A binder to this site on the chromo shadow domain-containing protein of the aphid Macrosiphum euphorbiae faces a mixed chemical problem. The strands and loops here set lysines, arginine and aspartates among asparagines, aromatic rings and aliphatic side chains. Covering the greasy groups is generally favorable, but any polar group buried along with them loses its water and needs a new partner.

The target sequence is: MANIATPTTKSFYVFNGFEAGLKPRDIINLKNYNGQNYFLIKWWKTEDPTFVKTEVANARCPLLVCEFYQKHTVFKGATILSKGKRNLT

The starting binder, a 120-residue nanobody, is: QVQLQESGGGLVQAGGSLRLSCAASGSISSLITMDWDRQAPGKQRELVATIFSSGNTLYADSVKGRFTISRDNAKNTVYLQMNSLKPEDTAVYYCNAIERSSGGKVRVYWGQGTQVTVSS

Here is the predicted structure of the unmutated complex.
């Protein structure tokens, strides 16, 4: 496209790669964008990740969704531990 | 290890401008994205702008045409130029960076936030 500088966000960055046959590699962030929740998904064989609605990712790559939430919540446990020694002693 | 420090927030009148900075200390070898989020009291945190490693950008509709995200690779700093500010832009603004590390893992960094208050 001659105008990659197309003014509208052509949706390249908000783009459901599953419809293009892309294979998801990892879910690397979760953002509220324009009032809706999107995962930022990194795809194999692509340079930039794209934002995909959470409902799409939940249906099409649930294991990656679970891994994402595990990375972001499990460590409440790791940080909570802690003190070790309770004590203060 | 990378630490992010936001600066540039403050009180400004409607119609005014501010420039936020997010400086990464430490070495970032393989940045995937840097972005700005904001959260106003009582509201959900929302994405304001993203800049990808390619230099491409994405903006929330509410700020398009008024805000510009940019990056200085030599300083590992991202900026948010905010023009034509409105009271609805009042929020704490947070910088977020995602780095690809070796082995395919990613690391996510957050700043502590900087307050922007736009008075009418």
């Amino acid at each position: 496209m001659a105008n990659i500088a197309t003014p509208t966000t052509k949706s390249f960055y908000v783009f459901n790669g599953f419809e293009a046959g892309l294979k998801p590699r990892d879910i690397i962030n979760l953002k509220n964008y324009n009032g809706q929740n999107y995962f930022l998904i990194k795809w194999w064989k692509t340079e930039d990740p794209t934002f995909v609605k959470t409902e799409v990712a939940n249906a099409r790559c649930p294991l990656l969704v679970c891994e994402f939430y595990q990375k972001h919540t499990v460590f409440k446990g790791a940080t909570i531990l802690s003190k070790g020694k309770r004590n203060l002693t | 290890q990378v630490q992010l420090q936001e600066s540039g927030g403050g009180l400004v009148q409607a119609g005014g401008s501010l420039r936020l900075s997010c400086a990464a200390s430490g070495s970032i070898s393989s940045l995937i994205t840097m972005d700005w989020d904001r959260q106003a009291p009582g509201k959900q945190r929302e994405l304001v702008a993203t800049i990808f490693s390619s230099g491409n950008t994405l903006y929330a509709d509410s700020v398009k045409g008024r805000f510009t995200i940019s990056r200085d690779n030599a300083k590992n700093t991202v900026y948010l130029q905010m023009n034509s500010l409105k009271p609805e832009d009042t929020a704490v603004y947070y910088c977020n960076a995602i780095e690809r590390s070796s082995g395919g893992k990613v690391r996510v960094y957050w700043g502590q936030g900087t307050q922007v208050t736009v008075s009418s």

Residues are numbered sequentially along each chain, not by an antibody scheme. All structures here are computer predictions, and every outcome is calculated from the modelled interface, not measured.

At the start, the binder's CDR2 lies against target Y13, Y33, D48 and F51, its CDR3 meets target I28 and N29, and its D35 and D37 form salt bridges with target K31. Each trial is compared with the baseline, the best design so far, and its substitutions are carried forward only if it ranks higher.

Trial 1, D35E, is predicted to diminish binding sharply. In the baseline, this CDR1 aspartate pairs with target K31; with glutamate, the complex cannot be modelled reliably. The charge is the same and the side chain only one methylene longer, which suggests that reach matters here as well as charge.

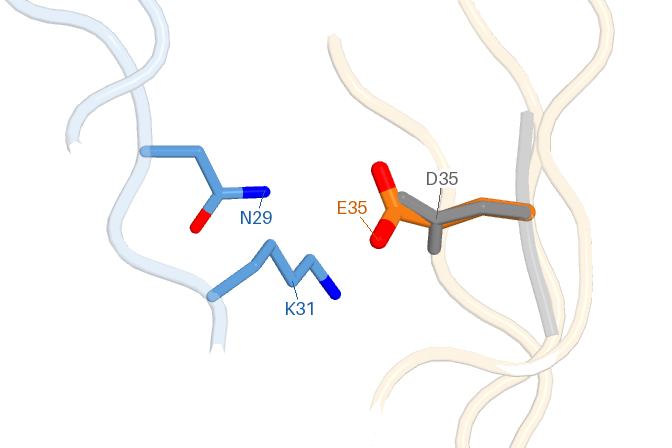
D35E laid onto the baseline pose near target N29 and K31, with the old side chain gray, the new one orange and target residues blue. In every panel, a dashed line is a polar contact in that particular model; the text goes by what most predictions agree on, which may be fewer bonds.

Trial 2, T57R+V106Y, ranks higher. In CDR3, valine 106 touches only target I28, whereas tyrosine lies against both D26 and I28 and hydrogen-bonds to R25. In CDR2, threonine 57 grazes target Y13 and arginine finds no stable partner. Binder I32 loses contact with target I28, and binder R100 no longer sits near the like charge of target K42. A ring with a polar tip plausibly suits this mixed patch, though the paired change leaves the credit unassigned. Both substitutions enter the baseline.

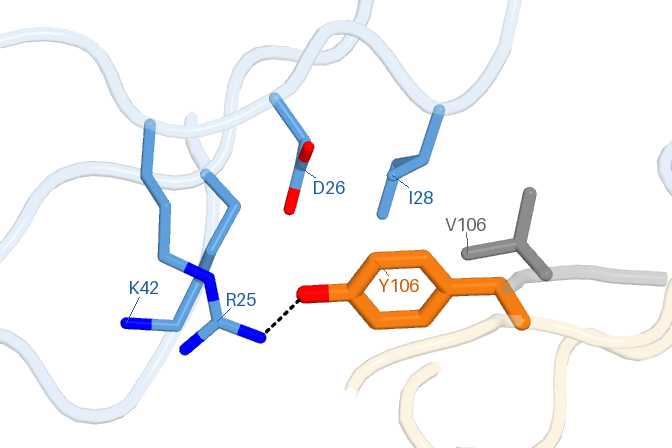
V106Y beside target R25, D26, I28 and K42.

In trial 3, S54T+L58F ranks far lower. Both positions are in CDR2, where the baseline's S54 hydrogen-bonds to target Y13 and D48 and its L58 nestles among target V14, Y33 and F51. The variant has no dependable placement. Either the added methyl or the rigid ring could crowd the interface.

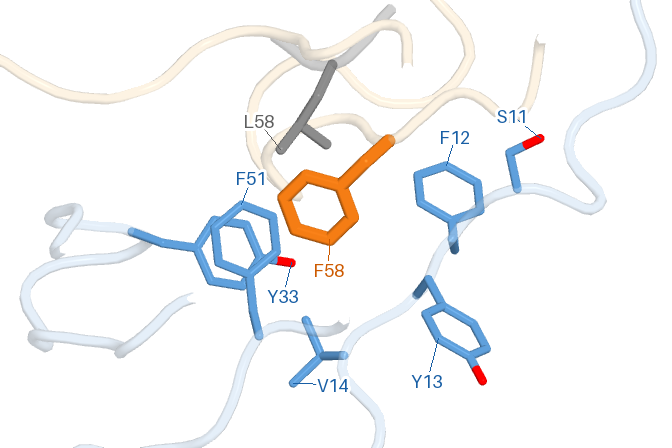
L58F among target Y13, V14, Y33 and F51.

Trial 4, N96D, leaves predicted binding about level. This CDR3 asparagine hydrogen-bonds to target N29 and K31; aspartate trades those bonds for a salt bridge with K31, and the binder shifts. Since that lysine already has acidic partners, another may only repay the bonds given up. The baseline keeps asparagine.

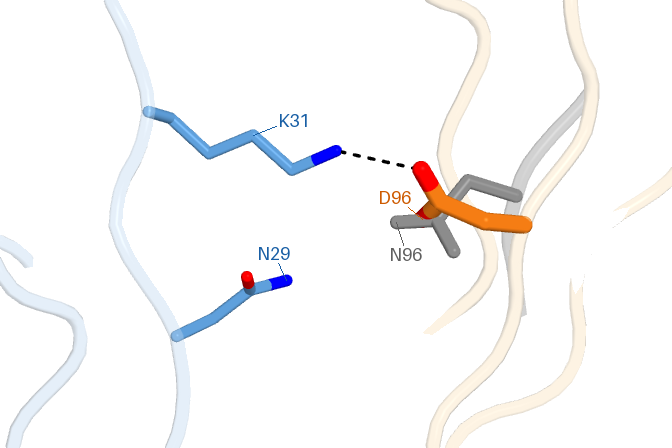
N96D next to target N29 and K31.

With T33D, trial 5 is predicted to diminish binding greatly. The CDR1 threonine only brushes target L40, and the aspartate variant yields no trustworthy complex. So light a contact explains little, although a carboxylate beside a leucine might lose its water without gaining a partner.

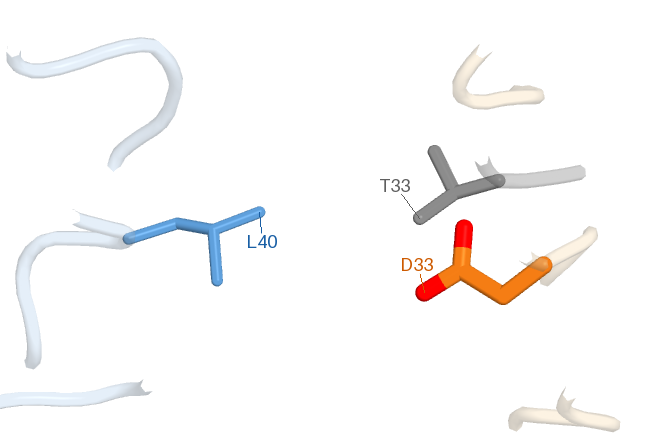
T33D near target L40.

Trial 6 combines D35I+I98T and ranks lower. Isoleucine 35 rests against target K31 but cannot make the salt bridge. In CDR3, the smaller threonine 98 touches target I28 where isoleucine touched N29. The binder moves, bringing its T33 against target P49. Losing the charge pair is a likely cost, but it cannot be separated from the change at 98.

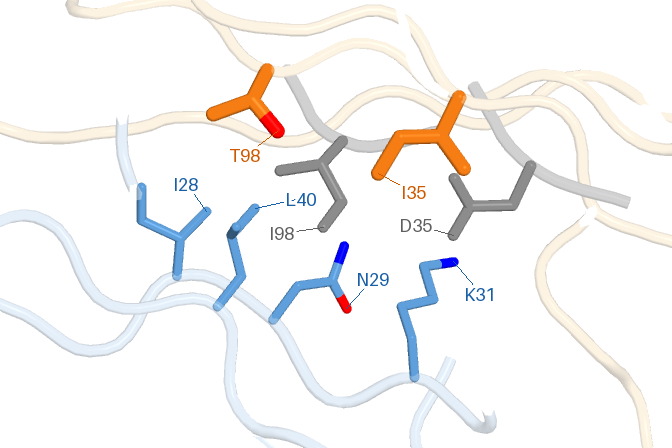
D35I and I98T with target I28, N29, K31 and L40.

For trial 7, S54Y+Y106I, the ranking falls. Tyrosine 54 reaches target E47, touching it and hydrogen-bonding to it, in place of serine's bonds to Y13 and D48. Isoleucine 106 retains target I28 but loses R25 and D26. The shifted pose also returns binder R100 to the neighborhood of target K42. Both positions give up polar partners, and either could contribute to the decline.

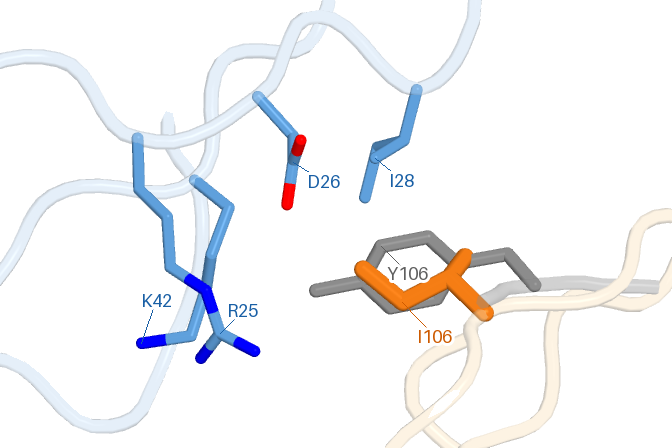
Y106I beside target R25, D26, I28 and K42.

Trial 8, L58I+G104T, is predicted to diminish binding. Isoleucine 58 keeps target F51 but loses V14 and Y33, and the pose changes. Position 104, in CDR3, only skims target R25 and D26 as either residue. Branching nearer the backbone may fit the hydrophobic patch less well than leucine does, though replacing a flexible glycine could also strain CDR3.

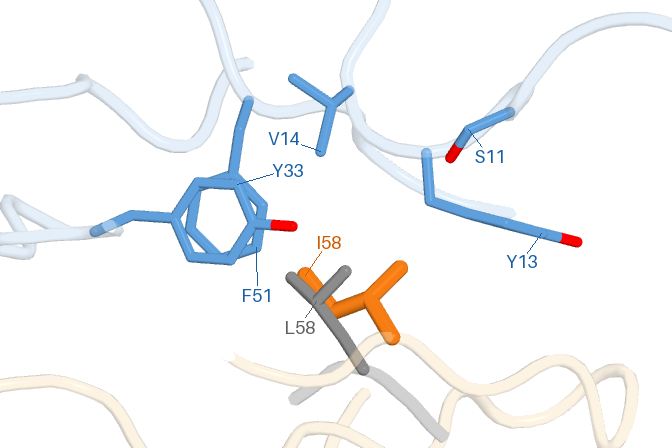
L58I among target Y13, V14, Y33 and F51.

Trial 9 pairs L58F+Y106V and ranks much lower. The baseline has leucine against target V14, Y33 and F51 and tyrosine against R25, D26 and I28; the variant's position is too uncertain to read contacts from. Valine 106 is compatible with the starting complex, so suspicion falls on the phenylalanine shared with trial 3.

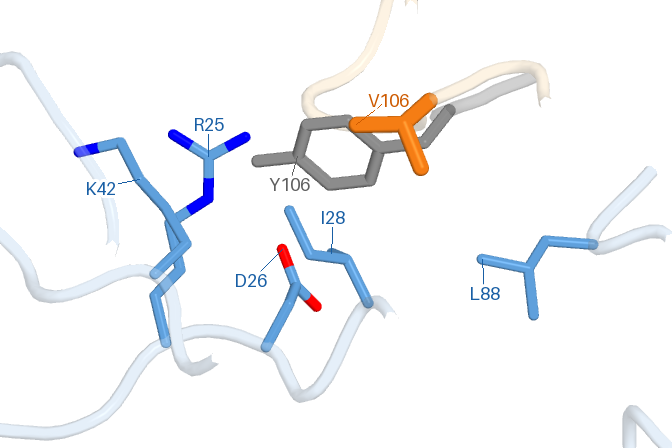
Y106V laid onto the baseline pose near target R25, D26, I28 and K42.

Trial 10, V108N, is predicted to boost binding strongly. This CDR3 valine hardly reaches target I28, while asparagine hydrogen-bonds to target N29. Binder D35 also settles against target K31, adding to its salt bridge. An amide can both donate and accept hydrogen bonds, so it probably makes a good partner for another amide where the valine was doing little. V108N joins the baseline.

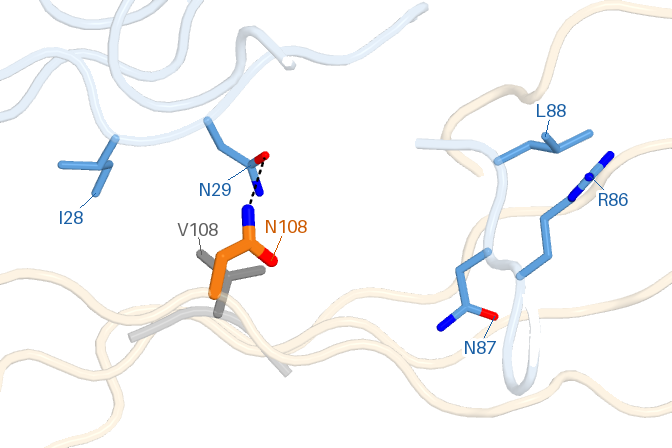
V108N near target I28 and N29.

In trial 11, K105E makes no clear difference to the ranking. Neither side chain at this CDR3 position holds a lasting contact with the target. The binder shifts, and its framework gains contacts with target F12 and N32, while its I32 leaves target P49 and its F52 leaves target Y13. These changes may offset one another, and the lysine stays.

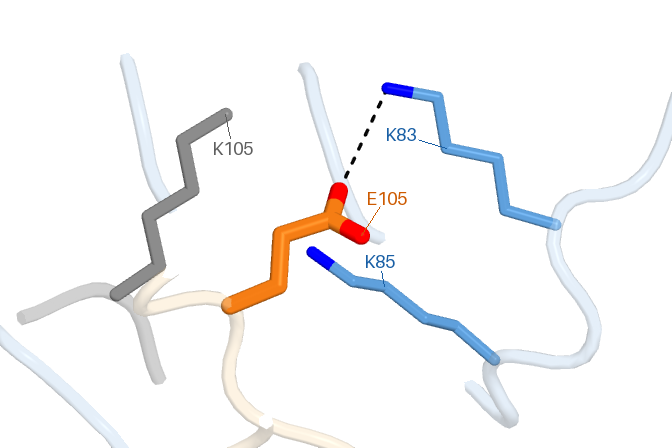
K105E with target K83 and K85.

Trial 12, S54P+L58F, ranks far below the baseline. Proline has no hydroxyl and loses the bonds to target Y13 and D48. Phenylalanine touches target Y13 and Y33 but leaves V14 and F51. As the binder moves, its L47 also loses target F51, and new CDR3 hydrogen bonds to target R25 and I28 do not compensate. Every variant with L58F has fared badly, suggesting a poor fit for the ring, although it is never tested alone.

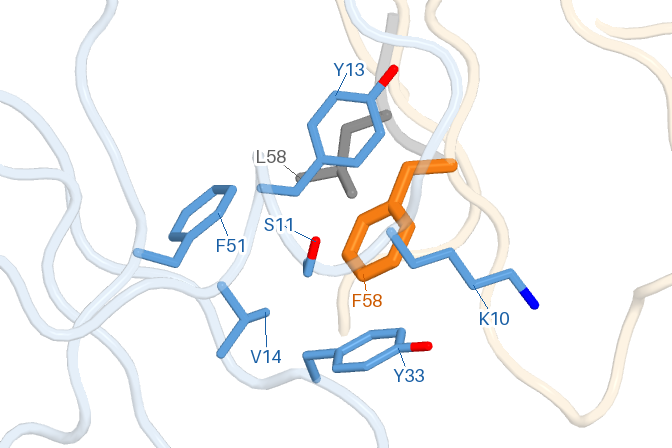
L58F among target Y13, V14, Y33 and F51.

With L31F+S54N, trial 13 is predicted to boost binding. CDR1 position 31 has no persistent target contact before or after. Asparagine 54 preserves the hydrogen bonds to target Y13 and D48. Nearby, binder F52 exchanges target D48 for F51, and in CDR3 the backbone of G104 gains a hydrogen bond to target R25. The amide may keep the polar network while allowing better aromatic contact, but an indirect effect of F31 is also possible. Both substitutions are carried forward.

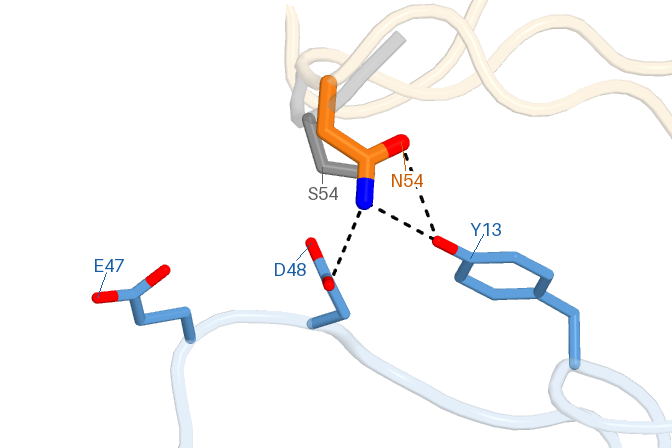
S54N beside target Y13, E47 and D48.

Trial 14, Y106V, ranks about even with the baseline. Valine keeps target I28 but gives up D26 and the hydrogen bond to R25, and binder G104 loses its bond to R25 too. The contacts do not explain why this costs so little. Tyrosine stays, but it appears dispensable in this background, a reason for caution in crediting it for trial 2.

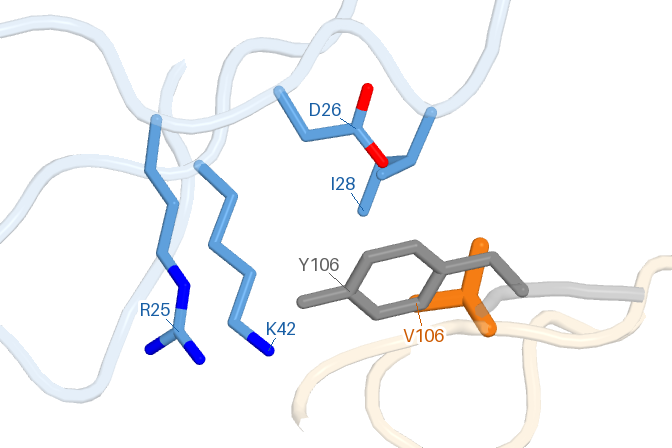
Y106V beside target R25, D26, I28 and K42.

In trial 15, D35E+Y106N is predicted to diminish binding substantially. Glutamate 35 maintains the salt bridge with target K31 and adds a hydrogen bond to N29. Asparagine 106 makes only glancing contact with target D26, I28 and K42, and the bonds from positions 104 and 106 to target R25 disappear. Losing hydrophobic cover on I28 may hurt, and trial 1 implicates the glutamate as well, despite its favorable-looking contacts.

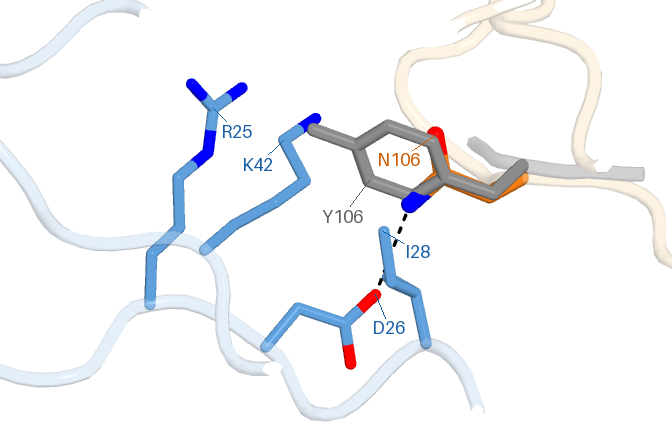
Y106N beside target R25, D26, I28 and K42.

Trial 16, Y106V+N108I, drops far down the ranking. Isoleucine cannot supply asparagine's hydrogen bond to target N29, valine cannot supply tyrosine's to R25, and no reliable arrangement emerges. Because Y106V alone is roughly neutral on this baseline, the loss points to N108I, by itself or in combination, in agreement with trial 10.

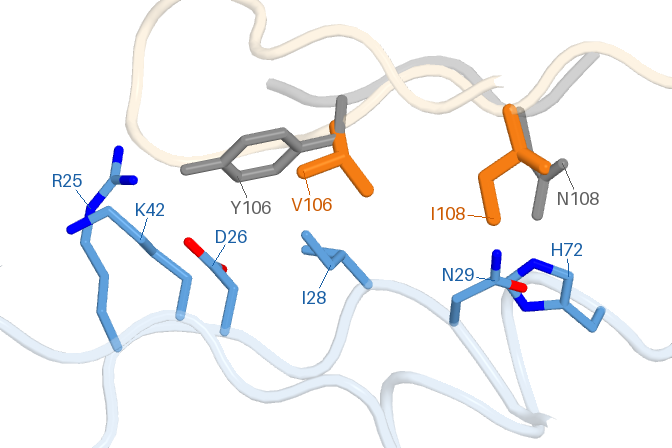
Y106V and N108I laid onto the baseline pose near target R25, D26, I28 and N29.

Trial 17, D35Q, is predicted to diminish binding severely. Aspartate lies against target K31 and pairs with its charge, whereas the glutamine variant cannot be placed with any certainty. Glutamine is both longer and neutral. Taken with the glutamate and isoleucine variants, this suggests that the position needs a short acid.

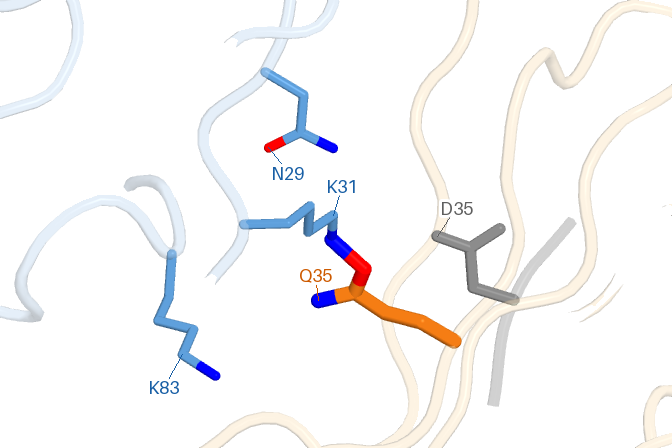
D35Q with target N29, K31 and K83.

For trial 18, S53Y+Y106W, predicted binding is essentially unchanged. CDR2 position 53 stays at the fringe of target D48. Tryptophan 106 covers target D26, I28 and K42 and hydrogen-bonds to D26 instead of R25, while binder F52 loses target F51. There seems to be room for a larger ring, but the pair brings no net benefit and is not kept.

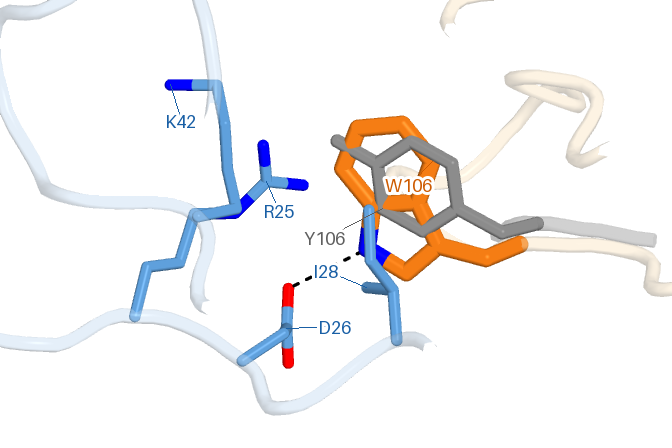
Y106W beside target R25, D26, I28 and K42.

Trial 19, I32Y, ranks alongside the baseline. This CDR1 isoleucine touches target P49; tyrosine adds I28 and K42 and hydrogen-bonds to R25. The binder shifts, its S53 bonds to target D48, and its Y106 swaps target R25 for the backbone of I27. The new tyrosine may simply take over a partner from the old one, and the baseline retains isoleucine.

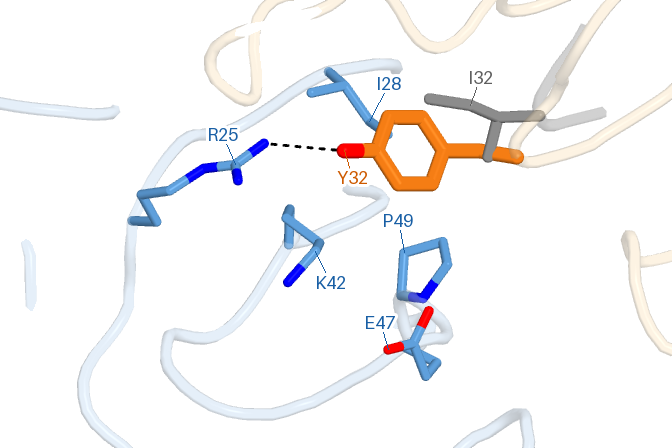
I32Y among target R25, I28, K42 and P49.

The best design overall comes from trial 13 and carries L31F+S54N+T57R+V106Y+N108 in place of the starting residues, the last introduced by V108N. It ranks far higher than the starting nanobody, and its interface is predicted with confidence.

Its sequence is: QVQLQESGGGLVQAGGSLRLSCAASGSISSFITMDWDRQAPGKQRELVATIFSNGNRLYADSVKGRFTISRDNAKNTVYLQMNSLKPEDTAVYYCNAIERSSGGKYRNYWGQGTQVTVSS

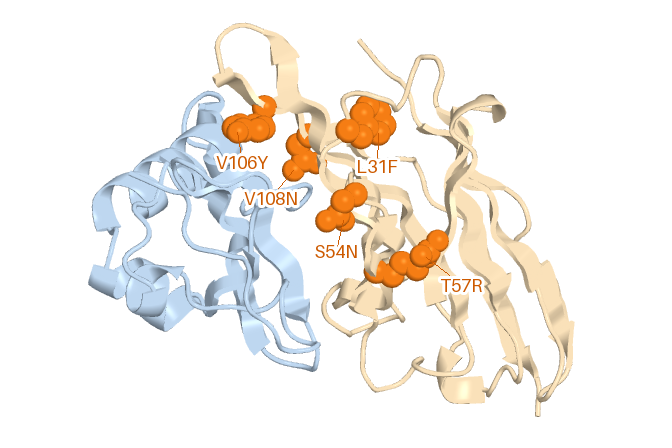
The final complex, with the target pale blue, the binder pale orange and the side chains that differ from the start as orange spheres.

The predictions favor a binder that meets target K31 and N29 with short polar side chains. That means aspartate at 35, accompanied by D37, and asparagine at 108, the one substitution that gives a large gain on its own. Position 96 tolerates asparagine or aspartate. For the target's V14, Y33 and F51 patch they favor leucine at 58, with binder L47 and F52 nearby, and for target Y13 and D48 a small hydrogen-bonding residue at 54, asparagine or serine. Position 106 is more permissive: tyrosine, tryptophan and valine all cover target I28 in well-ranked designs.

The predictions disfavor a longer or uncharged residue at 35, aspartate at 33 and an aliphatic side chain at 108. With less certainty, because they appear only in pairs, they also disfavor phenylalanine or isoleucine at 58, threonine, tyrosine or proline at 54, and asparagine or isoleucine at 106. Extra contacts alone are a poor guide on this target, where the better-ranked designs preserve the modelled fit around K31 and F51 and supply a further polar partner for N29.